The site on this target, a bacterial pyruvate kinase sequence that may represent a single domain, posed a problem of mixed chemistry. Its strands and loops placed acidic and basic side chains among aromatic and aliphatic ones, so a binder had to cover nonpolar surface without stranding the charges beside it.

Target sequence: MKKRKGIIDRIEEKWVVVEFDDGMRDILISRFPMTVESGDVIWMDEYGHIEKDDRERQRLSNEIDELMEELWED

The starting binder was a 126-residue nanobody: QVQLVESGGGLVQAGGSLRLSCAASGRTSSLANVGWFRQAPGKEREIVGAINLFFGNTYYADSVRGRVTISRDYAQNTVYLQMNSLKPEDTAVYYCAALEDEDKGRPVDPGDYDYWGQGTQVTVSS

In silico complex, binder last:
Amino acid sequence: MKKRKGIIDRIEEKWVVVEFDDGMRDILISRFPMTVESGDVIWMDEYGHIEKDDRERQRLSNEIDELMEELWED
Amino acid sequence: QVQLVESGGGLVQAGGSLRLSCAASGRTSSLANVGWFRQAPGKEREIVGAINLFFGNTYYADSVRGRVTISRDYAQNTVYLQMNSLKPEDTAVYYCAALEDEDKGRPVDPGDYDYWGQGTQVTVSS
């Protein structure tokens, strides 16, 4: 089953604006079976099912922190 | 709001080919599926095929399978219907339609589509 990862950019009146690797997409807020917020990582399958992935958000945050630490080696 | 405009219809001899275009404008990032429908005189509107704009998978009605291809140009917000080996029974008004709600299941029911183009006539002569 194909899945695509997206990062929630913002929430508008009836739309959740999600950044995917090919651009921004507007997804009806009613399609989300859970509460979401800006910065959340989600997975969407080819049938439109949406899962929230807290582990992926944490992993990306840790990678940014590690890069900042590398820049401050001295 | 989304607007859809079909083009590319016309008269073609049997066995020929034709490419229809469906140009979308407005808030097109909200669209999940595009479907091509057709309506022959005295008949109900029927699905020809559809494409999922997110995953790129396609569906084709049995009556046209093997003879049509749906593709898209994401940069131009345009979906194409390439029709080959055309037959007189393919004569109809062809419509593009777009659907915002990905949870509607199979894309074959015209009643599930949110936006419709004006239609373009395809006539296939013997």

All structures and effects on binding described here came from calculation rather than experiment. Residues are numbered sequentially along each chain, not by an antibody scheme. Each mutant was made from, and compared with, the best design up to that point, called the reference.

## Mutant 1: position 55

In the binder's CDR2, phenylalanine 55 was changed to serine. The starting design had no reliable binding geometry, so the phenylalanine had no assignable contacts. Predicted affinity rose, and the mutant became the reference. Ser55 lay against the target's Glu46. A small hydroxyl side chain may have been easy to accommodate beside that carboxylate, although there was no starting pose to compare.

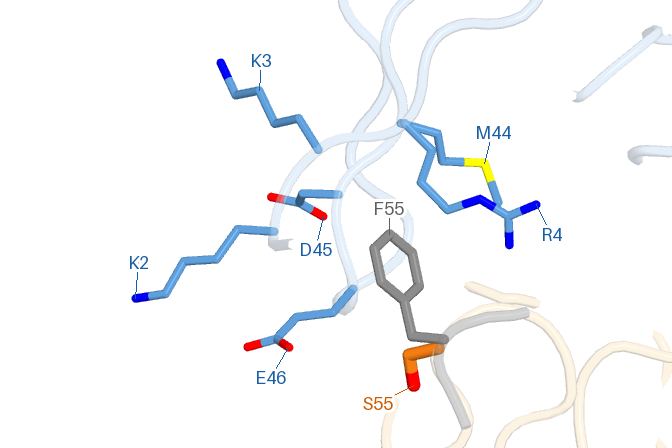
Phenylalanine 55 to serine near target Lys2, Arg4 and Glu46, with the old side chain gray, the new one orange and target residues blue. These views use one predicted model apiece and draw its polar contacts as dashes; the text counts only contacts that most of the models share.

## Mutant 2: positions 54 and 57

Two CDR2 replacements were combined: phenylalanine 54 to tyrosine and asparagine 57 to proline. Phe54 had contacted the target's Arg4, Phe20, Arg25 and Met44, with a backbone hydrogen bond to Arg4, while Asn57 had hydrogen-bonded to target Glu46. The pair was predicted to be strongly deleterious, and no dependable pose remained. The added hydroxyl may have fitted poorly among those side chains, and proline could not reproduce the asparagine's hydrogen bond.

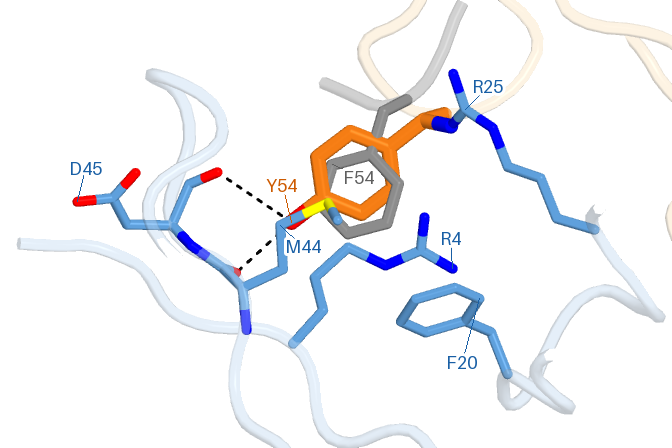
Phenylalanine 54 to tyrosine, with target Arg4, Phe20, Arg25 and Met44.

## Mutant 3: positions 54 and 57

Phenylalanine 54 to tyrosine was next paired with asparagine 57 to tyrosine, altering the same contacts around target Phe20 and Glu46. Predicted affinity fell sharply, and the binder could not be placed with confidence. Proline was therefore not required for such a loss. The shared Tyr54 was a possible cause, but both mutants also lacked Asn57.

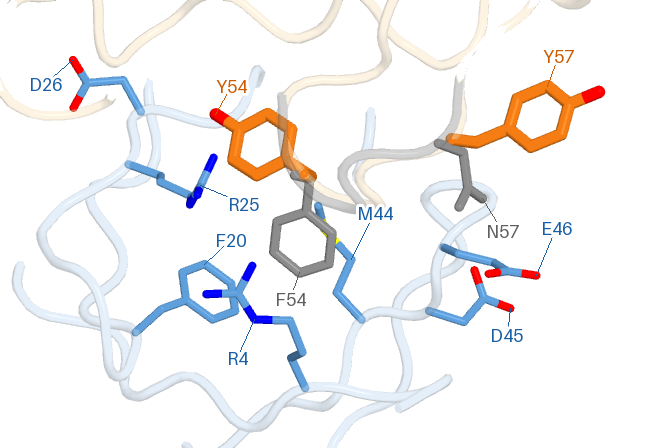
Phenylalanine 54 and asparagine 57 to tyrosine, laid onto the reference pose near target Arg4, Phe20, Met44 and Glu46.

## Mutant 4: positions 30 and 55

This mutant combined serine 30 to leucine in CDR1 with serine 55 to proline in CDR2. The serines had rested against target Trp15 and Glu46, respectively. The combination was expected to reduce affinity greatly and yielded no convincing complex. Leucine may have crowded the indole, or proline may have distorted CDR2.

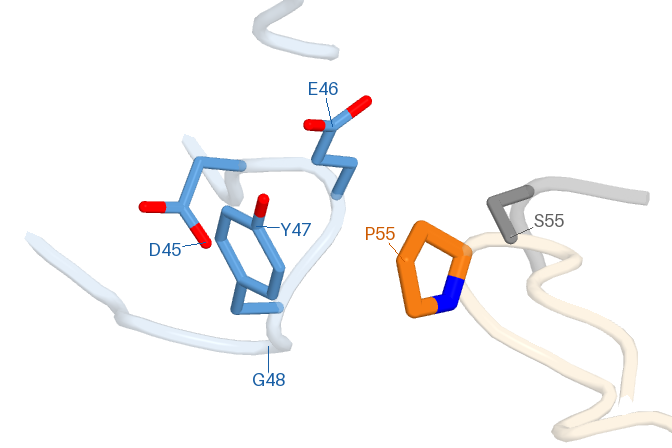
Serine 55 to proline, with target Asp45, Glu46, Tyr47 and Gly48.

## Mutant 5: position 102

In CDR3, the replacement was glutamate 102 to valine. The glutamate had touched the target's Gly48. The change was expected to enhance affinity and was carried forward. Val102 contacted both Tyr47 and Gly48 of the target. In CDR2, Asn52 gained a hydrogen bond to the backbone of target Glu46, and Phe54 extended its contacts to Asp45 and Glu46. Removing a negative charge near this acidic stretch, and offering a compact nonpolar group instead, probably let the binder settle closer.

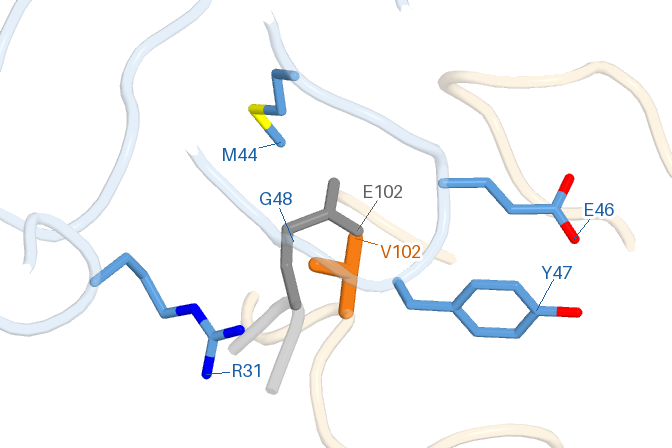
Glutamate 102 to valine, with target Arg31, Met44, Tyr47 and Gly48.

## Mutant 6: positions 52, 54 and 55

CDR2 received asparagine 52 to serine, phenylalanine 54 to arginine and serine 55 to aspartate. Asn52 and Ser55 had both hydrogen-bonded to target Glu46, and Phe54 had lain among target residues including Arg4, Phe20 and Arg25. Predicted affinity dropped steeply, with no credible pose. Like-charge repulsion was a plausible cause, since the reference geometry would put the new arginine beside two target arginines and the aspartate beside Glu46.

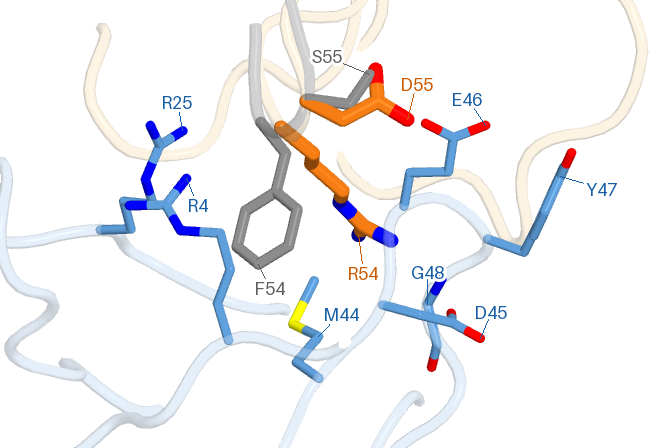
Phenylalanine 54 to arginine and serine 55 to aspartate, laid onto the reference pose near target Arg4, Arg25, Asp45 and Glu46.

## Mutant 7: position 33

The single replacement was asparagine 33 to alanine, at a CDR1 position with no persistent target contact. It was predicted to be highly deleterious, leaving the binding geometry unresolved. Interface contacts did not explain this result. Asn33 may have supported the shape of the binder's own loops.

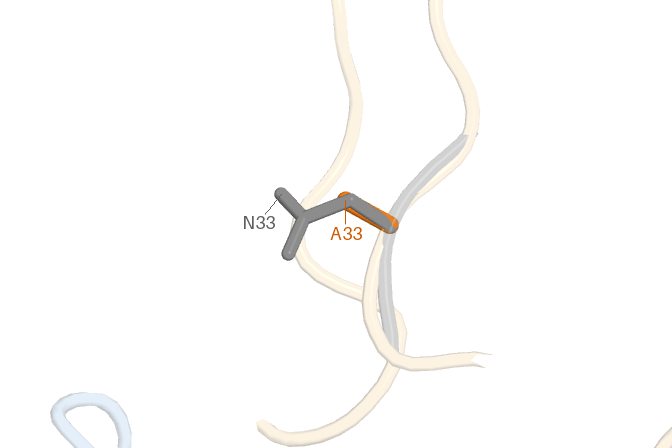
Asparagine 33 to alanine, laid onto the reference pose, with no target residue near enough to be drawn.

## Mutant 8: positions 30 and 53

Serine 30 to alanine in CDR1 accompanied leucine 53 to glycine in CDR2. Ser30 had touched target Trp15, and Leu53 had formed a backbone hydrogen bond with target Arg25. A large fall in affinity was predicted, and no trustworthy pose emerged. Glycine could in principle keep a backbone bond, but its flexibility may have loosened CDR2. The loss of the serine hydroxyl could also have contributed.

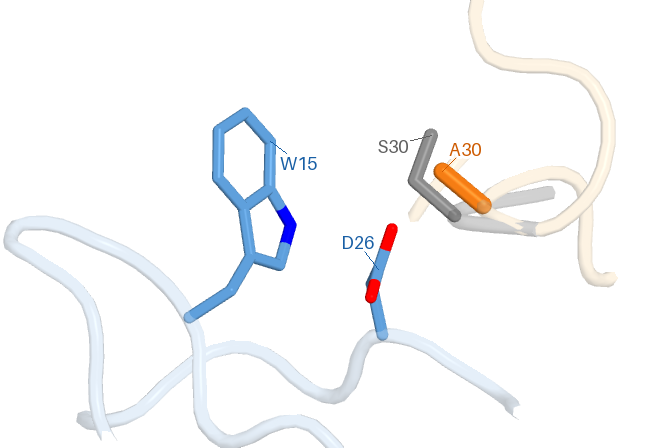
Serine 30 to alanine, laid onto the reference pose near target Trp15 and Asp26.

## Mutant 9: positions 57, 101 and 103

Asparagine 57 to leucine in CDR2 was combined with aspartate 101 to arginine and aspartate 103 to serine in CDR3. Asn57 had hydrogen-bonded to target Glu46. Both aspartates had formed salt bridges with Arg31 in a target helix, and Asp101 had also touched Leu28. These replacements were expected to reduce affinity severely, and the complex was no longer well defined. They removed both acidic partners of Arg31, introduced a positive charge near it and took away the amide facing Glu46, any of which could have mattered.

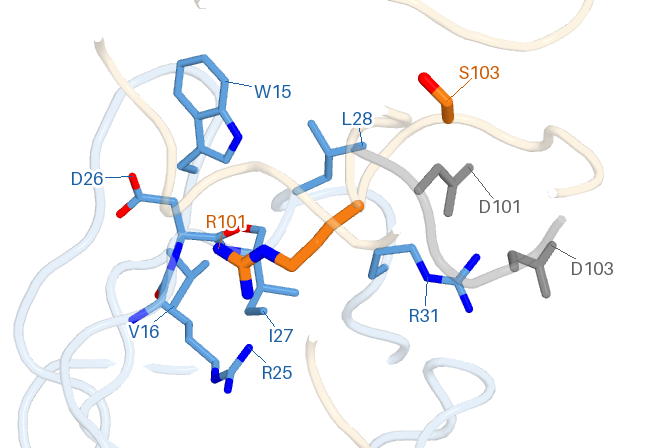
Aspartate 101 to arginine and aspartate 103 to serine, laid onto the reference pose near target Trp15, Leu28 and Arg31.

## Mutant 10: position 29

CDR1 was altered by changing serine 29 to histidine. The serine had held target Asp26 through both a backbone-to-backbone and a side-chain hydrogen bond. Predicted affinity fell. His29 kept only the backbone bond, which suggested that the short hydroxyl reached Asp26 in a way the bulkier imidazole could not.

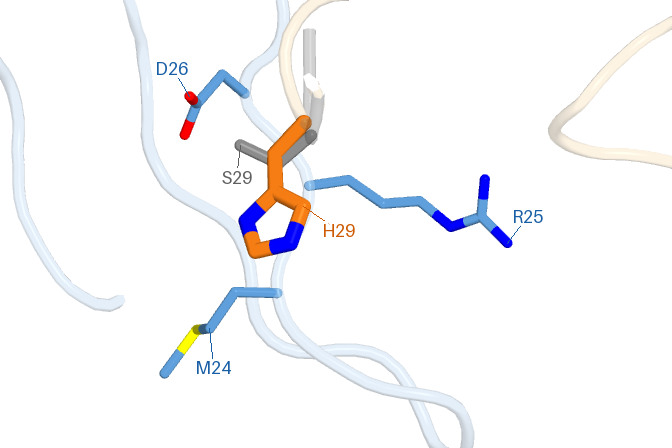
Serine 29 to histidine, with target Met24, Arg25 and Asp26.

## Mutant 11: positions 54 and 55

The CDR2 replacements were phenylalanine 54 to leucine and serine 55 to phenylalanine. Phe54 had occupied the target patch around Phe20 and Met44, and Ser55 had hydrogen-bonded to target Glu46. Together they were predicted to be deleterious.

Leu54 retained most of the old contacts but not those with target Asp45 and Glu46, while Phe55 spread over target Lys2, Lys3, Arg4, Asp45 and Glu46. Binder residues 52, 55 and 57 all lost their hydrogen bonds to Glu46, and Val102 parted from target Tyr47. The new ring's contacts apparently did not offset these losses and the smaller side chain at 54.

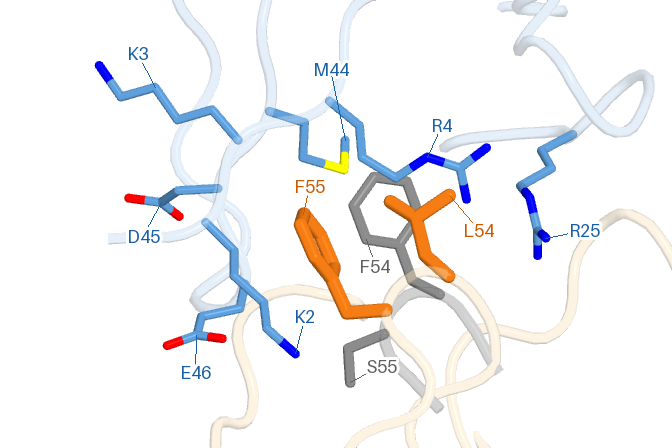
Phenylalanine 54 to leucine and serine 55 to phenylalanine, with target Lys2, Arg4, Arg25, Met44 and Glu46.

## Mutant 12: position 53

The CDR2 replacement leucine 53 to phenylalanine was tested alone. The leucine's contact had been its backbone hydrogen bond to target Arg25. Predicted affinity declined greatly, and no reliable pose was found. That bond did not itself explain the side-chain preference. Leucine's size and shape may have helped position the loop, which would also fit the earlier glycine mutant.

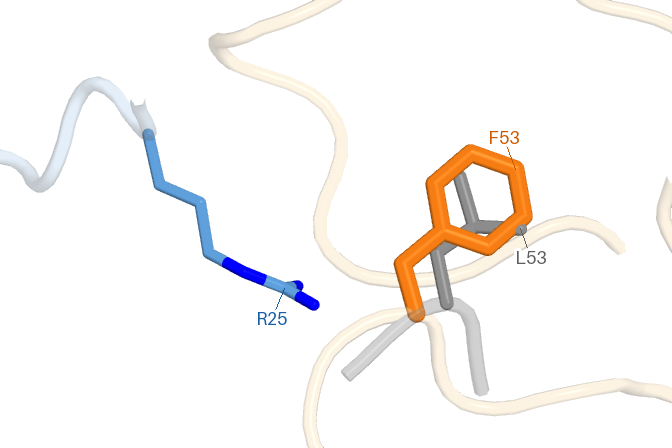
Leucine 53 to phenylalanine, with target Arg25.

## Mutant 13: position 27

Here the replacement was arginine 27 to leucine. This CDR1 arginine had formed salt bridges with target Glu12 and Asp26 while lying against Trp15. The change was expected to reduce affinity substantially, and the binder's placement became uncertain. Leucine could offer nonpolar surface to the tryptophan but no charge to either carboxylate, so the salt bridges were probably an important anchor.

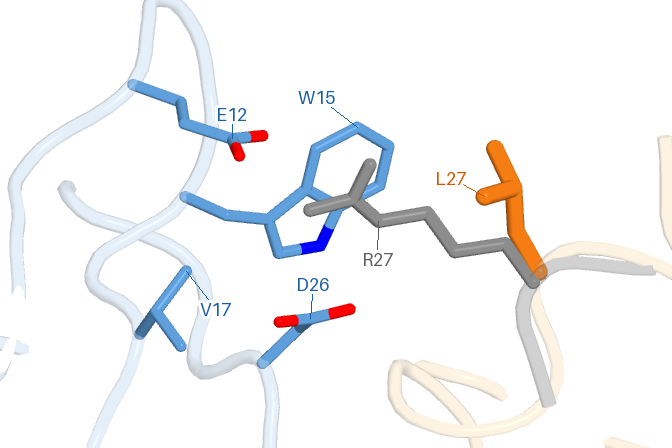
Arginine 27 to leucine, laid onto the reference pose near target Glu12, Trp15 and Asp26.

## Mutant 14: positions 55 and 105

Serine 55 to phenylalanine in CDR2 was combined with glycine 105 to tyrosine in CDR3. Ser55 had hydrogen-bonded to target Glu46, whereas Gly105 had made no lasting contact. The pair was predicted to be beneficial and defined the new reference.

Phe55 covered target Lys2, Lys3, Arg4, Met44, Asp45 and Glu46, and Tyr105 reached Glu46 and Tyr47. Binder Phe54 and Val102 both gained contact with target Ile27, although Asn52 lost its hydrogen bond and Phe54 its packing against Arg4 and Asp45. Broader nonpolar burial probably outweighed these losses. Neither replacement could be credited alone, and since Phe55 had also been present in the start and in mutant 11, its value seemed to depend on context.

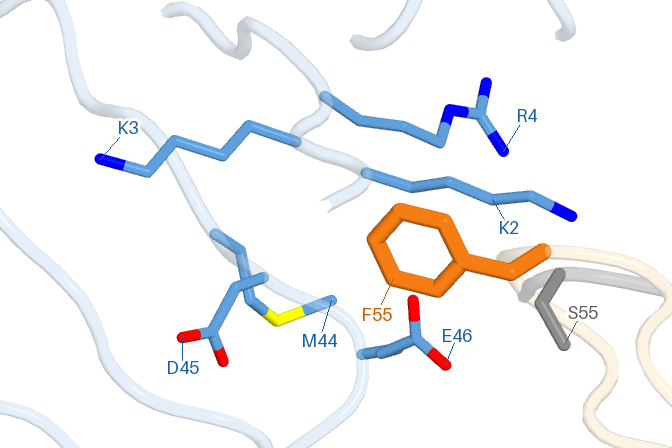
Serine 55 to phenylalanine, with target Lys2, Lys3, Arg4, Met44, Asp45 and Glu46.

## Mutant 15: positions 56, 58 and 104

Glycine 56 to aspartate and threonine 58 to isoleucine in CDR2 were joined by lysine 104 to phenylalanine in CDR3. None of the original residues had touched the target consistently. Predicted affinity rose, and all three replacements were retained.

Phe104 settled against target Glu46, Tyr47 and Gly48, while Asp56 and Ile58 made no stable target contact. Binder Asn57 formed a hydrogen bond to Glu46, and Tyr105 lost contact with that residue. Aromatic coverage of this target turn was the most direct explanation, but indirect effects of the CDR2 changes could not be excluded.

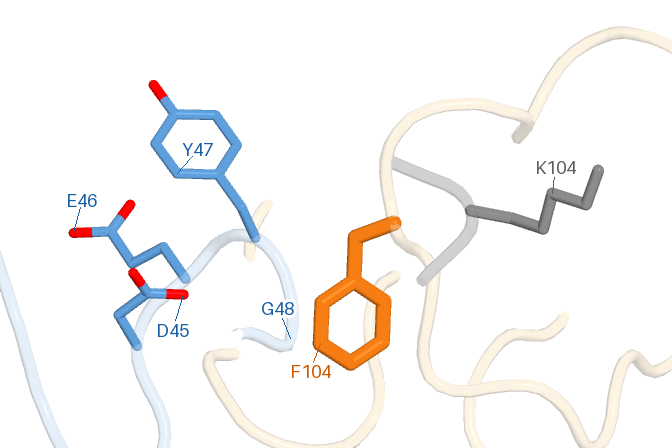
Lysine 104 to phenylalanine, with target Asp45, Glu46, Tyr47 and Gly48.

## Mutant 16: positions 30 and 55

This mutant carried serine 30 to glutamate in CDR1 and phenylalanine 55 to asparagine in CDR2. Ser30 had adjoined target Trp15, and Phe55 had spanned target residues 2 to 4 and 44 to 46. The pair was predicted to be strongly deleterious and gave no well-supported pose. Glutamate may have been repelled by nearby target Asp26, and asparagine offered much less packing surface. Because the small serine had been tolerated at 55 earlier, position 30 remained a serious suspect.

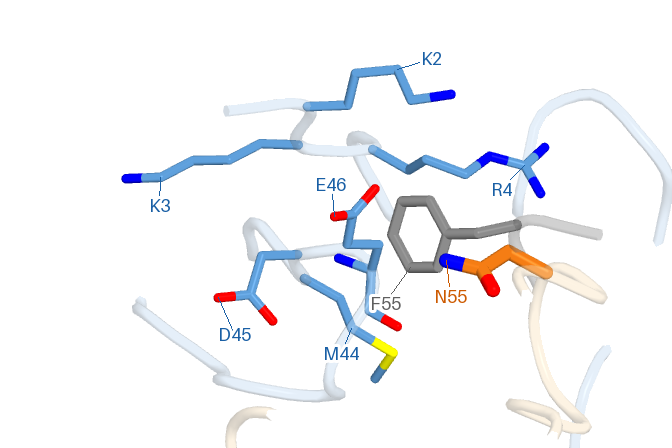
Phenylalanine 55 to asparagine, with target Lys2, Lys3, Arg4, Met44, Asp45 and Glu46.

## Mutant 17: position 54

In CDR2, phenylalanine 54 was changed to tryptophan. The phenylalanine had contacted target Phe20, Arg25, Ile27 and Met44, with a backbone hydrogen bond to Arg4. The replacement was expected to reduce affinity. Trp54 kept all of these contacts, so they did not account for the decline. The larger ring may simply have fitted less well.

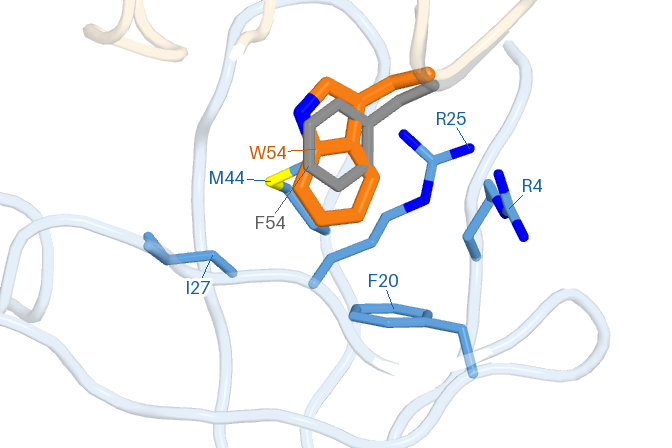
Phenylalanine 54 to tryptophan, with target Arg4, Phe20, Arg25, Ile27 and Met44.

## The resulting design and the target's preferences

Mutant 15 was the best design overall, with a confidently modelled interface and far higher predicted affinity than the start. It carried Asp56, Ile58, Val102, Phe104 and Tyr105, while position 55 had returned to phenylalanine.

Final sequence: QVQLVESGGGLVQAGGSLRLSCAASGRTSSLANVGWFRQAPGKEREIVGAINLFFDNIYYADSVRGRVTISRDYAQNTVYLQMNSLKPEDTAVYYCAALEDVDFYRPVDPGDYDYWGQGTQVTVSS

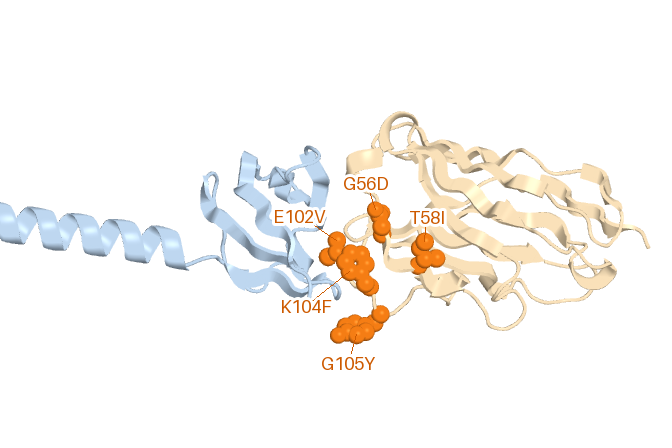
The final complex, with the target pale blue, the binder pale orange and side chains that differ from the start as orange spheres.

The predictions favored a nonpolar center flanked by matched polar groups. Binder position 54 was best served by phenylalanine against target Phe20, Arg25, Ile27 and Met44, with Leu53 beside it. Valine was preferred to glutamate at 102. Aromatic residues at 55, 104 and 105 extended coverage over the target's N-terminus and its Met44 to Gly48 segment, although each was gained in combination with other changes.

At the margins, the predictions favored binder Arg27 against target Glu12 and Asp26, and Ser29 for its hydrogen bonds to Asp26. On less direct evidence, they supported Ser30 beside target Trp15, Asn57 facing Glu46, and aspartates at 101 and 103 near Arg31, with Asp101 providing the salt bridge in the final model.

The predictions argued against placing like charges next to the target's arginines or carboxylates, against proline or glycine in place of contacting CDR2 residues, and against larger side chains at 29, 53 and 54. They also favored keeping binder Asn33, which appeared to matter despite making no steady contact with the target.